Fitting a minibinder to a Peribacillus endonuclease domain

A tryptophan stands on a helix of the target, an endonuclease domain-containing protein from Peribacillus, followed directly by a methionine, an arginine and an aspartate. The binder is a 75-residue minibinder that meets this stretch with two helices. All the complexes described here are computer models, and the binding outcomes drawn from them are predictions, not measurements.

Target sequence: MELDKCESPIEKKVLKALWMRDYKATTQYPIRRYRIDVALPEYCIAIECDGKAFHSSKKAKAHDRKRDAYLRSIGWKTLRFSGSTINRNMSKVITRIESEIQKKRSIT

Starting binder: NPDAPLPGESDAERERRVQRDISLNDFLALLSDFLKRVAEIVAEARGRGGTPSPETVQYLIGKLKTAIEWYEADQ

Here is the predicted structure of the unmutated complex.
Amino acid sequence: MELDKCESPIEKKVLKALWMRDYKATTQYPIRRYRIDVALPEYCIAIECDGKAFHSSKKAKAHDRKRDAYLRSIGWKTLRFSGSTINRNMSKVITRIESEIQKKRSIT
Amino acid sequence: NPDAPLPGESDAERERRVQRDISLNDFLALLSDFLKRVAEIVAEARGRGGTPSPETVQYLIGKLKTAIEWYEADQ
């Protein structure tokens, strides 16, 4: 587990919570020109911890859409959580992530 | 607002209190989720007519110890 590579305390919190449930998560995961805040490569799930850059500007939203569309084109699902949700309701974050993991497992 | 200053509280005292509250809340959130995981494991074992193996219990103890170590490092 690569806590030292996290760029923010928010990323650390998510990584710790996922590790406690035995998910193999990686921080700052490179895909082409993008770096994913927290990744579950086993399930092709990208977790974006948007504590500062919540979608308040049209430019930021456009960049998010472009990255999400690219990741989707290569089979990755993006889940985006605010720092507020991560700080105040980690249970909700984990439940949402696990819902996606179950969808991926059910395909097989 | 739980981050608001208390009467007579300096900026430094407020910052320490806010940081302690954050650290404790993070630890409690990890423990709360961990206990849900433990309950799931116990339920699965009971569904098989048993209890979790000693290896599973040691594994869960190891996870708990790590969460405690993270909390202590924040202190």

Each trial mutates the working design, the best binder so far, and is compared with it.

Trial 1. What does reversing a charge on the binder's first helix, R37E, do?

Result: The variant is predicted to bind worse and is dropped. The arginine lay against target R21, whereas the glutamate puts a negative charge near target D22, probably causing repulsion. Binder E40 also loses its salt bridge to target R21.

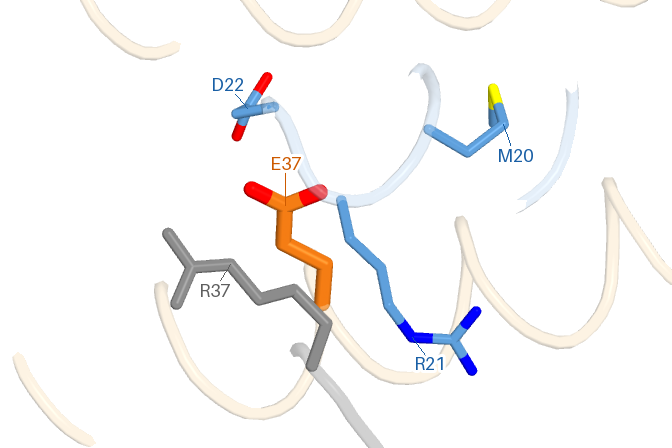
R37E beside target M20, R21 and D22, with the old side chain gray, the new one orange and target residues blue. Only one of the repeated predictions is pictured each time, with dashes for its possible hydrogen bonds; the discussion ignores those that don't recur across predictions.

Trial 2. How do Y59R and W70M, both on the second helix, fare together?

Result: The variant scores far below the working design and is discarded. Binder Y59 hydrogen-bonded to target D22, and binder W70 spread across target M1, L3, K16, W19 and M20. The model now cannot place the binder reliably. Methionine may be too slender to replace that broad ring, though the two mutations are not separated here.

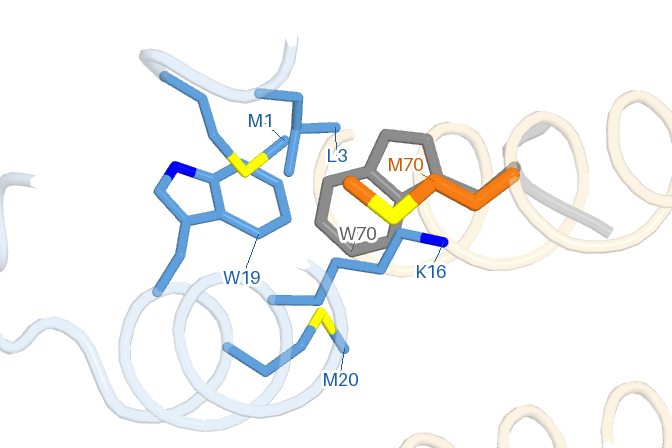
W70M with target M1, L3, K16, W19 and M20.

Trial 3. What follows from F34M on the first helix with Y59F on the second?

Result: The modelled interface deteriorates, so neither is kept. Binder F34 rested on target M20, but the methionine finds no lasting partner. Phenylalanine at 59 lacks the hydroxyl that bonded to target D22 and only grazes that residue. Either loss could account for the decline.

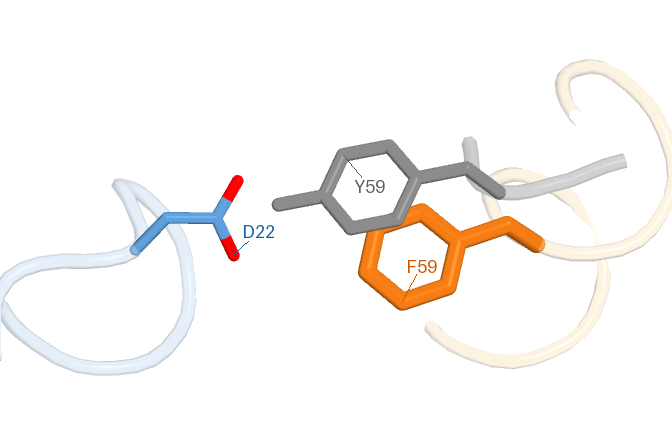
Y59F next to target D22.

Trial 4. How does the binder respond to D26K and K63V, one on each helix?

Result: It is far less likely to bind, by the model, and the pair is rejected. Binder D26 formed a salt bridge with target K13. Binder K63 lay along target W19 and M20, hydrogen-bonded to the W19 backbone and paired with target D22. No dependable pose emerges for the variant. Lysine at 26 would face a like charge, and valine at 63 can make neither polar bond, so both are suspects.

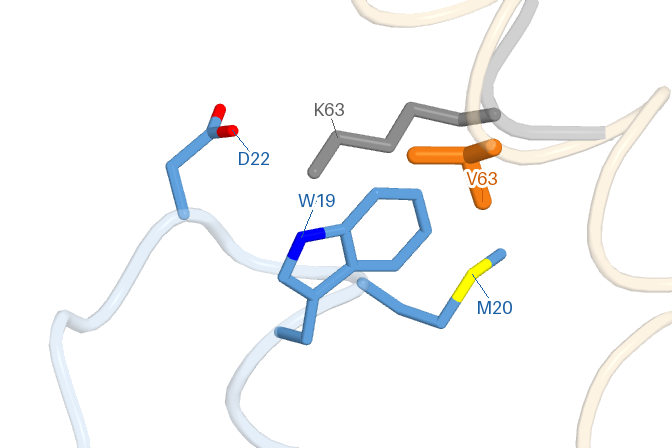
K63V, laid onto the earlier design's pose, with target W19, M20 and D22.

Trial 5. What about K63L alone?

Result: This mutation is predicted to destabilize the complex severely and is not retained. Again the binder's placement is uncertain. Leucine offers hydrocarbon for packing on target W19 and M20, but no amino group for the W19 backbone or D22. That suggests the lysine's charged tip matters greatly.

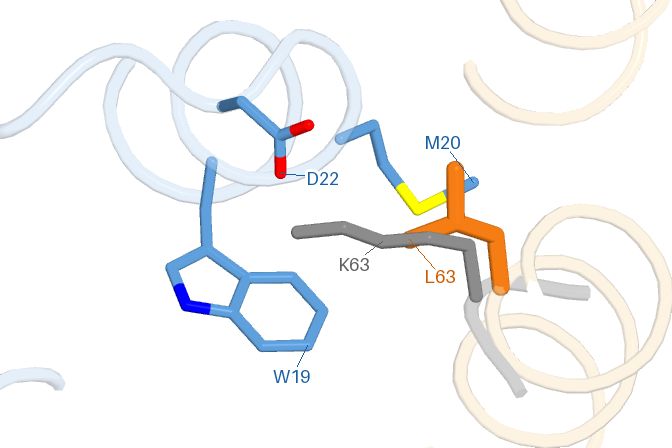
K63L with target W19, M20 and D22.

Trial 6. Where does I22Y on the first helix, combined with K63E, leave the design?

Result: It is predicted to bind much worse, and the starting binder stays. Binder I22 had no regular contact to lose, while glutamate at 63 replaces a partner of target D22 with a like charge. That is the likelier cause, but without a trustworthy pose the tyrosine's part cannot be judged.

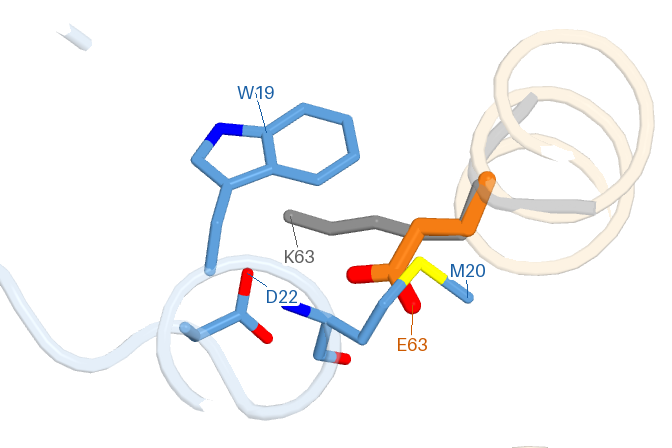
K63E, laid onto the earlier design's pose, with target W19, M20 and D22.

Trial 7. What happens when one positive side chain replaces another in R37K?

Result: The variant scores far above the starting binder and becomes the working design. Where the arginine lay against target R21, the lysine packs against target D22 and forms a salt bridge with it. Binder D3, in a loop, also pairs with target R88. These new charge pairs plausibly outweigh the lost bonds from binder D33 to target R21 and binder K36 to target S91.

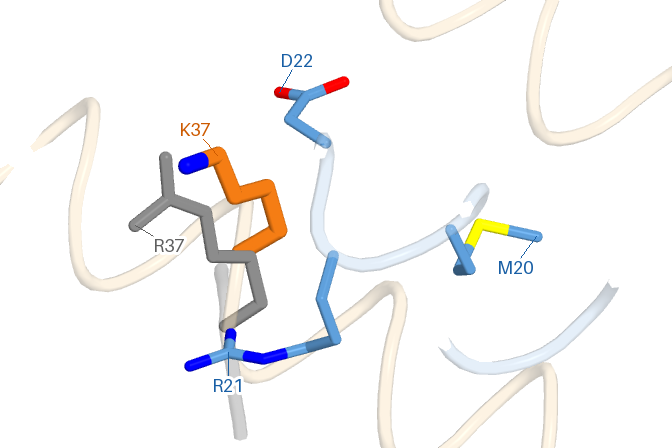
R37K with target M20, R21 and D22.

Trial 8. What is the effect of I22L and D26F, a turn apart on the first helix?

Result: The modelled interface improves, and both are carried forward. Binder I22 only brushed target K13, whereas the leucine settles against target N87. Phenylalanine at 26 gives up the aspartate's salt bridge to target K13 but packs on K13, K16 and M90. Lysines have long hydrocarbon stems, which together with a methionine can seat an aromatic ring. The gain belongs to the pair, since neither mutation is tested alone.

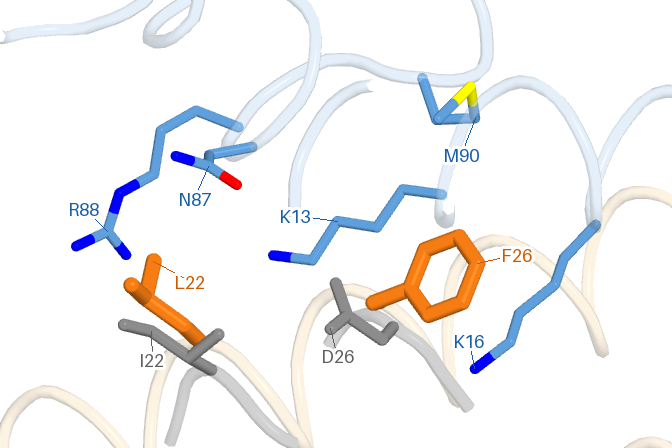
D26F and I22L among target K13, K16, N87, R88 and M90.

Trial 9. How does valine serve on each helix, in F26V and A67V?

Result: Binding is predicted to be much worse, so both are dropped. Valine at 26 still touches target K13 but falls short of K16 and M90. Valine at 67 meets target M20, as the alanine did, with added bulk. Lost coverage at one position and crowding at the other could both contribute.

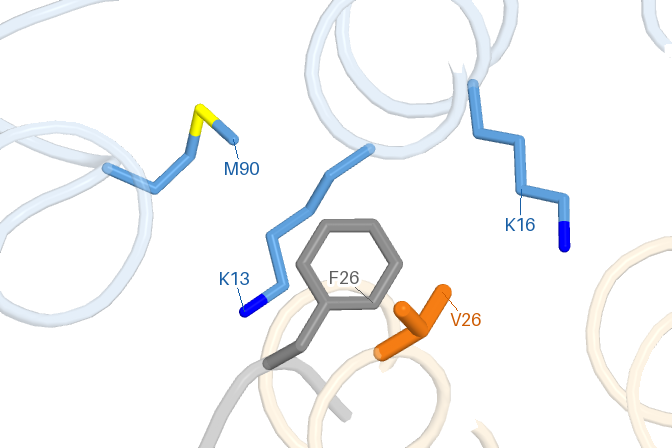
F26V with target K13, K16 and M90.

Trial 10. What does the larger ring of Y59W bring?

Result: The variant scores about level with the working design, which keeps its tyrosine. Tryptophan still packs on target D22, but the hydrogen bond disappears, as does binder K37's salt bridge to D22. A new contact between binder A29 and target M90 may offset these losses.

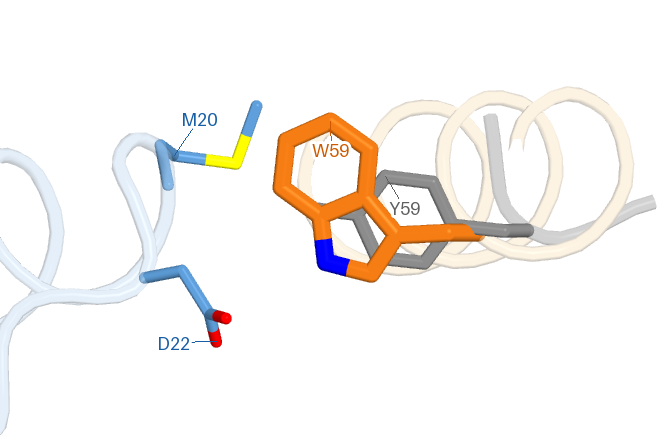
Y59W with target M20 and D22.

Trial 11. How do F26Y and K36L, both on the first helix, change the prediction?

Result: The binder is less likely to bind, by the model, and neither mutation is adopted. Tyrosine at 26 keeps target K13 and M90 and hydrogen-bonds to the K13 backbone, but loses K16. Binder K36 only skimmed target R21 and S91, and the leucine makes no consistent contact. Binder D33 also leaves target I94. These modest shifts do not identify a single cause.

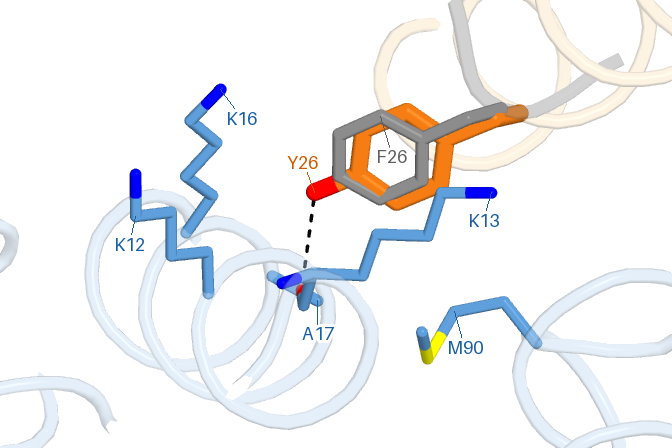
F26Y with target K12, K13, K16, A17 and M90.

Trial 12. What comes of D3N in the binder's N-terminal loop, with L30F on the first helix?

Result: The modelled interface deteriorates sharply, and the working design stands. Neutral asparagine cannot keep the salt bridge to target R88. Binder L30 touched target A17 and M20, but phenylalanine retains only M20, and binder F34 loses its hold on that methionine. The ring may be too bulky here, though the missing charge pair could matter too.

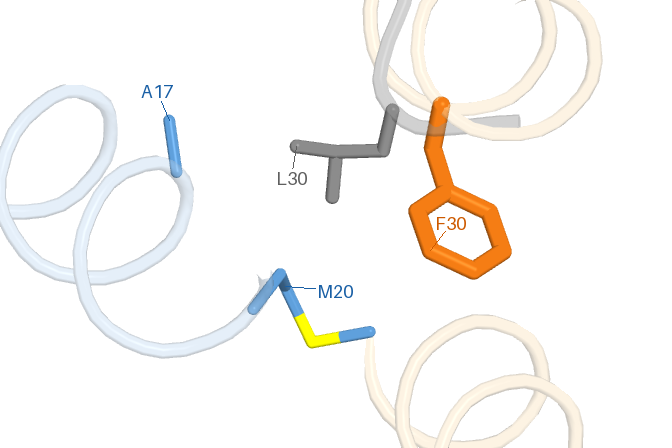
L30F with target A17 and M20.

Trial 13. What if both helices receive an arginine, through K37R and Y59R?

Result: The pair is predicted to bind better and enters the working design. Arginine at 37 keeps the lysine's salt bridge to target D22 and packs on both R21 and D22. Arginine at 59 replaces the tyrosine's hydrogen bond to D22 with a salt bridge. With binder K63, they surround the aspartate with positive charge, a plausible source of the gain.

Arginine at 37 did not make this bridge in the starting binder, so its value seems to depend on its surroundings. The result also points toward W70M as the trouble in trial 2, although the backgrounds differ.

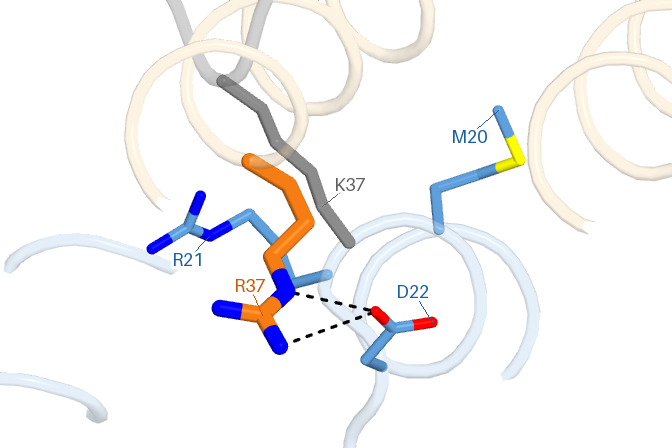
K37R with target M20, R21 and D22.

Trial 14. How does R37E behave in this new setting?

Result: It scores below the working design and is set aside. The salt bridge to target D22 and the packing on R21 and D22 give way to a close approach of two negative charges. As in trial 1, repulsion is the natural explanation.

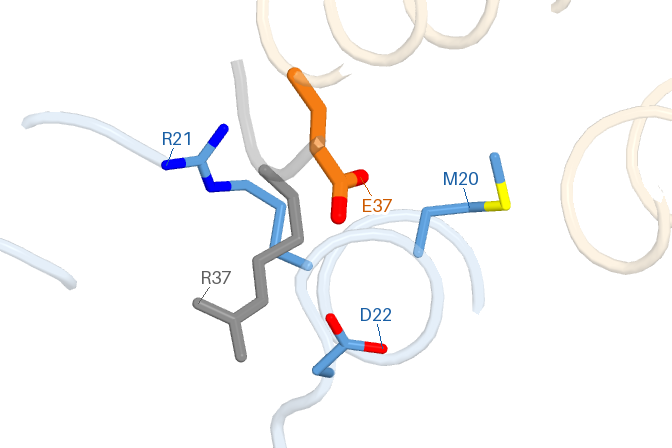
R37E with target M20, R21 and D22.

Trial 15. What does lengthening two acidic side chains, D3E and D33E, do?

Result: Predicted binding is essentially unchanged, and both aspartates stay. Binder E3 preserves the salt bridge to target R88. On the first helix, binder E33 keeps the packing on target R21 and I94 and the backbone hydrogen bond with R21, and adds a salt bridge to R21. Binder W70, however, loses target M20, which may cancel any benefit.

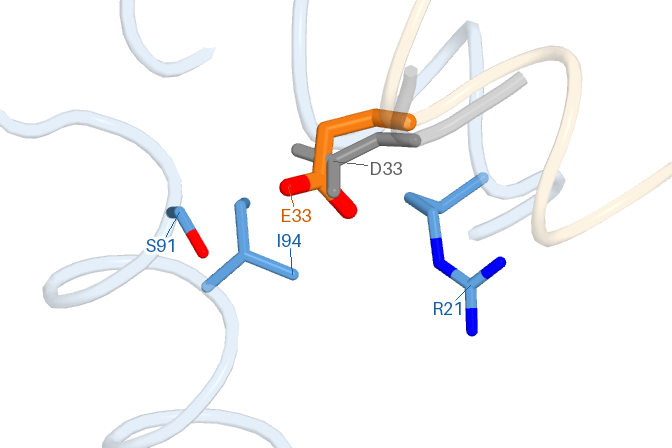
D33E with target R21, S91 and I94.

Trial 16. And how do D33L and E40D, both on the first helix, compare with the working design?

Result: They score about the same and are not taken up. Leucine at 33 holds the aspartate's contacts with target R21 and I94 and also reaches target A17. The shorter acid at 40 still pairs with R21. Position 33 therefore appears not to need a charge, perhaps because it works through packing and a backbone bond.

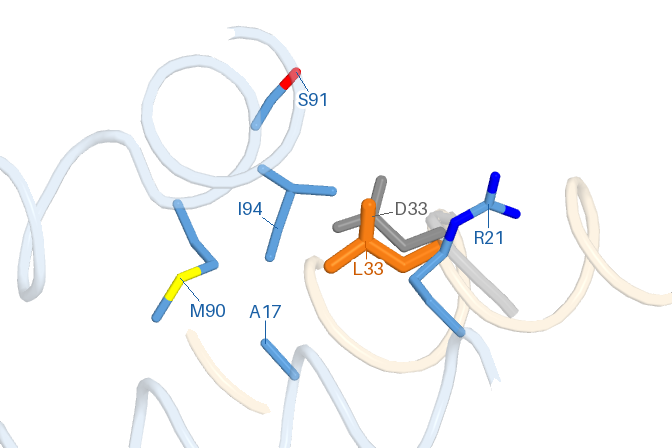
D33L with target A17, R21, M90, S91 and I94.

Trial 17. What does K63E do on its own in the present design?

Result: By the model, the variant is far less likely to bind, and the lysine stays. Glutamate touches target M20 but loses the packing on W19, the hydrogen bond to the W19 backbone and the salt bridge to D22. Binder R37 and R59 evidently cannot compensate, in keeping with every earlier replacement of K63.

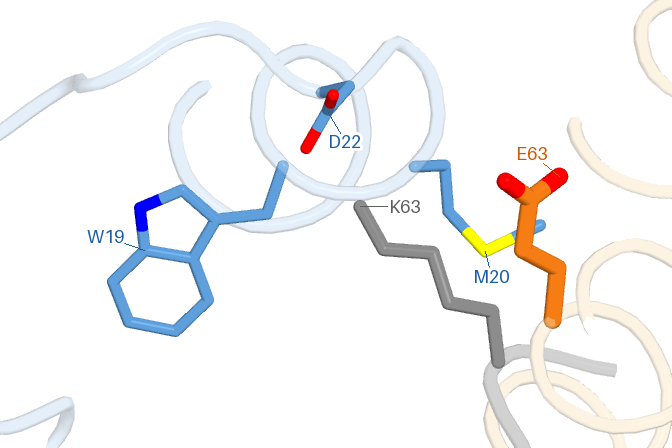
K63E with target W19, M20 and D22.

Trial 18. What happens when F26Y is paired with D33L?

Result: The modelled interface holds roughly steady, and the working design is unchanged. Tyrosine at 26 packs on target K13 and bonds to its backbone but loses K16 and M90. Leucine at 33 keeps its packing on target R21 and I94 without the backbone bond. Tyrosine seems tolerable here, so the decline in trial 11 may reflect K36L or the different background.

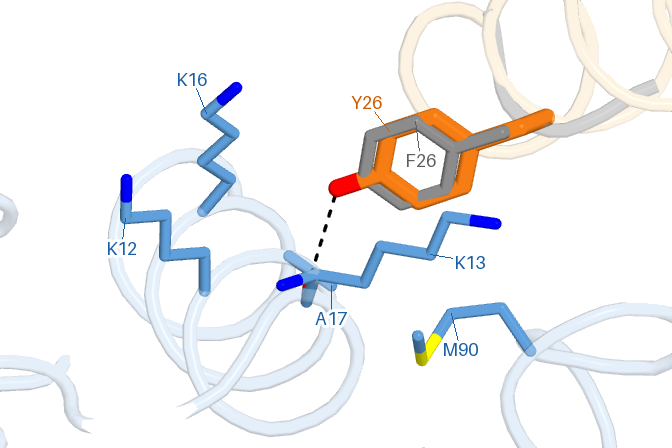
F26Y with target K12, K13, K16, A17 and M90.

Trial 19. How does a larger side chain on the second helix, A67I, fare?

Result: It is predicted to destabilize the complex and is dropped. Isoleucine touches target M20, as alanine did, but binder L30 loses contact with M20 and binder R37 stops packing on target D22. The branched side chain probably crowds its neighbours, as valine may have done in trial 9.

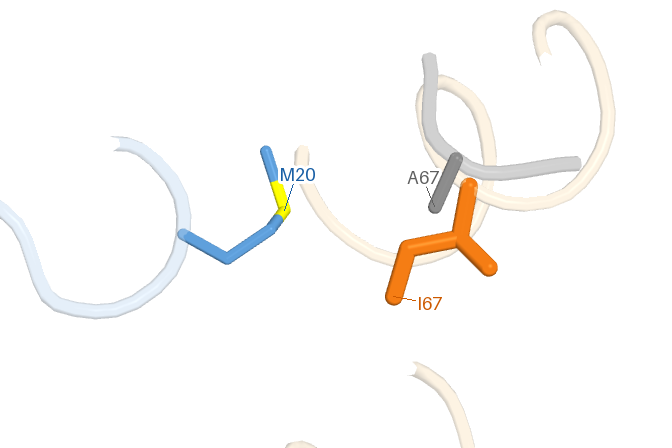
A67I beside target M20.

The best design overall is the one from trial 13, which scores far above the start and has a confidently modelled interface. It carries I22L, D26F and Y59R, with position 37 back at its original arginine.

Final binder: NPDAPLPGESDAERERRVQRDLSLNFFLALLSDFLKRVAEIVAEARGRGGTPSPETVQRLIGKLKTAIEWYEADQ

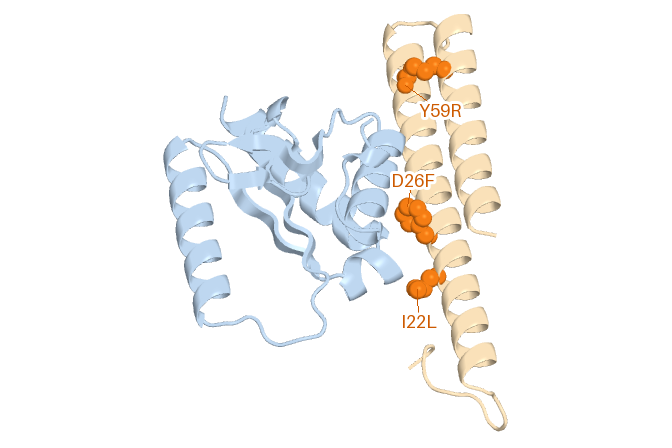
The whole final complex, with the target pale blue, the binder pale orange and side chains that differ from the start as orange spheres.

Against this target, the predictions favor positive charge around target D22. Binder K63 has the strongest support, combining that salt bridge with packing on target W19 and a bond to its backbone. Lysine or arginine can serve at binder position 37, and the best design pairs R37 with R59. Acids at 37 or 63, and uncharged aliphatic replacements at 63, are to be avoided.

Around target W19 and M20, the predictions favor closely fitted hydrophobic side chains: the binder's broad W70, its L30 and F34, and a small A67, with T66 resting on W19. Extra bulk at 67 is disfavored. Variants with phenylalanine at 30 or methionine at 34 or 70 also fare worse, though each carried a second mutation.

Over target K13, K16 and M90, the predictions favor an aromatic ring at binder position 26, accompanied by L22 against target N87 and R88. At the edges, acids at binder positions 3 and 40 pair with target R88 and R21 respectively, and either length of acid appears acceptable. Binder position 33 is forgiving, accepting aspartate, glutamate or leucine against target R21 and I94.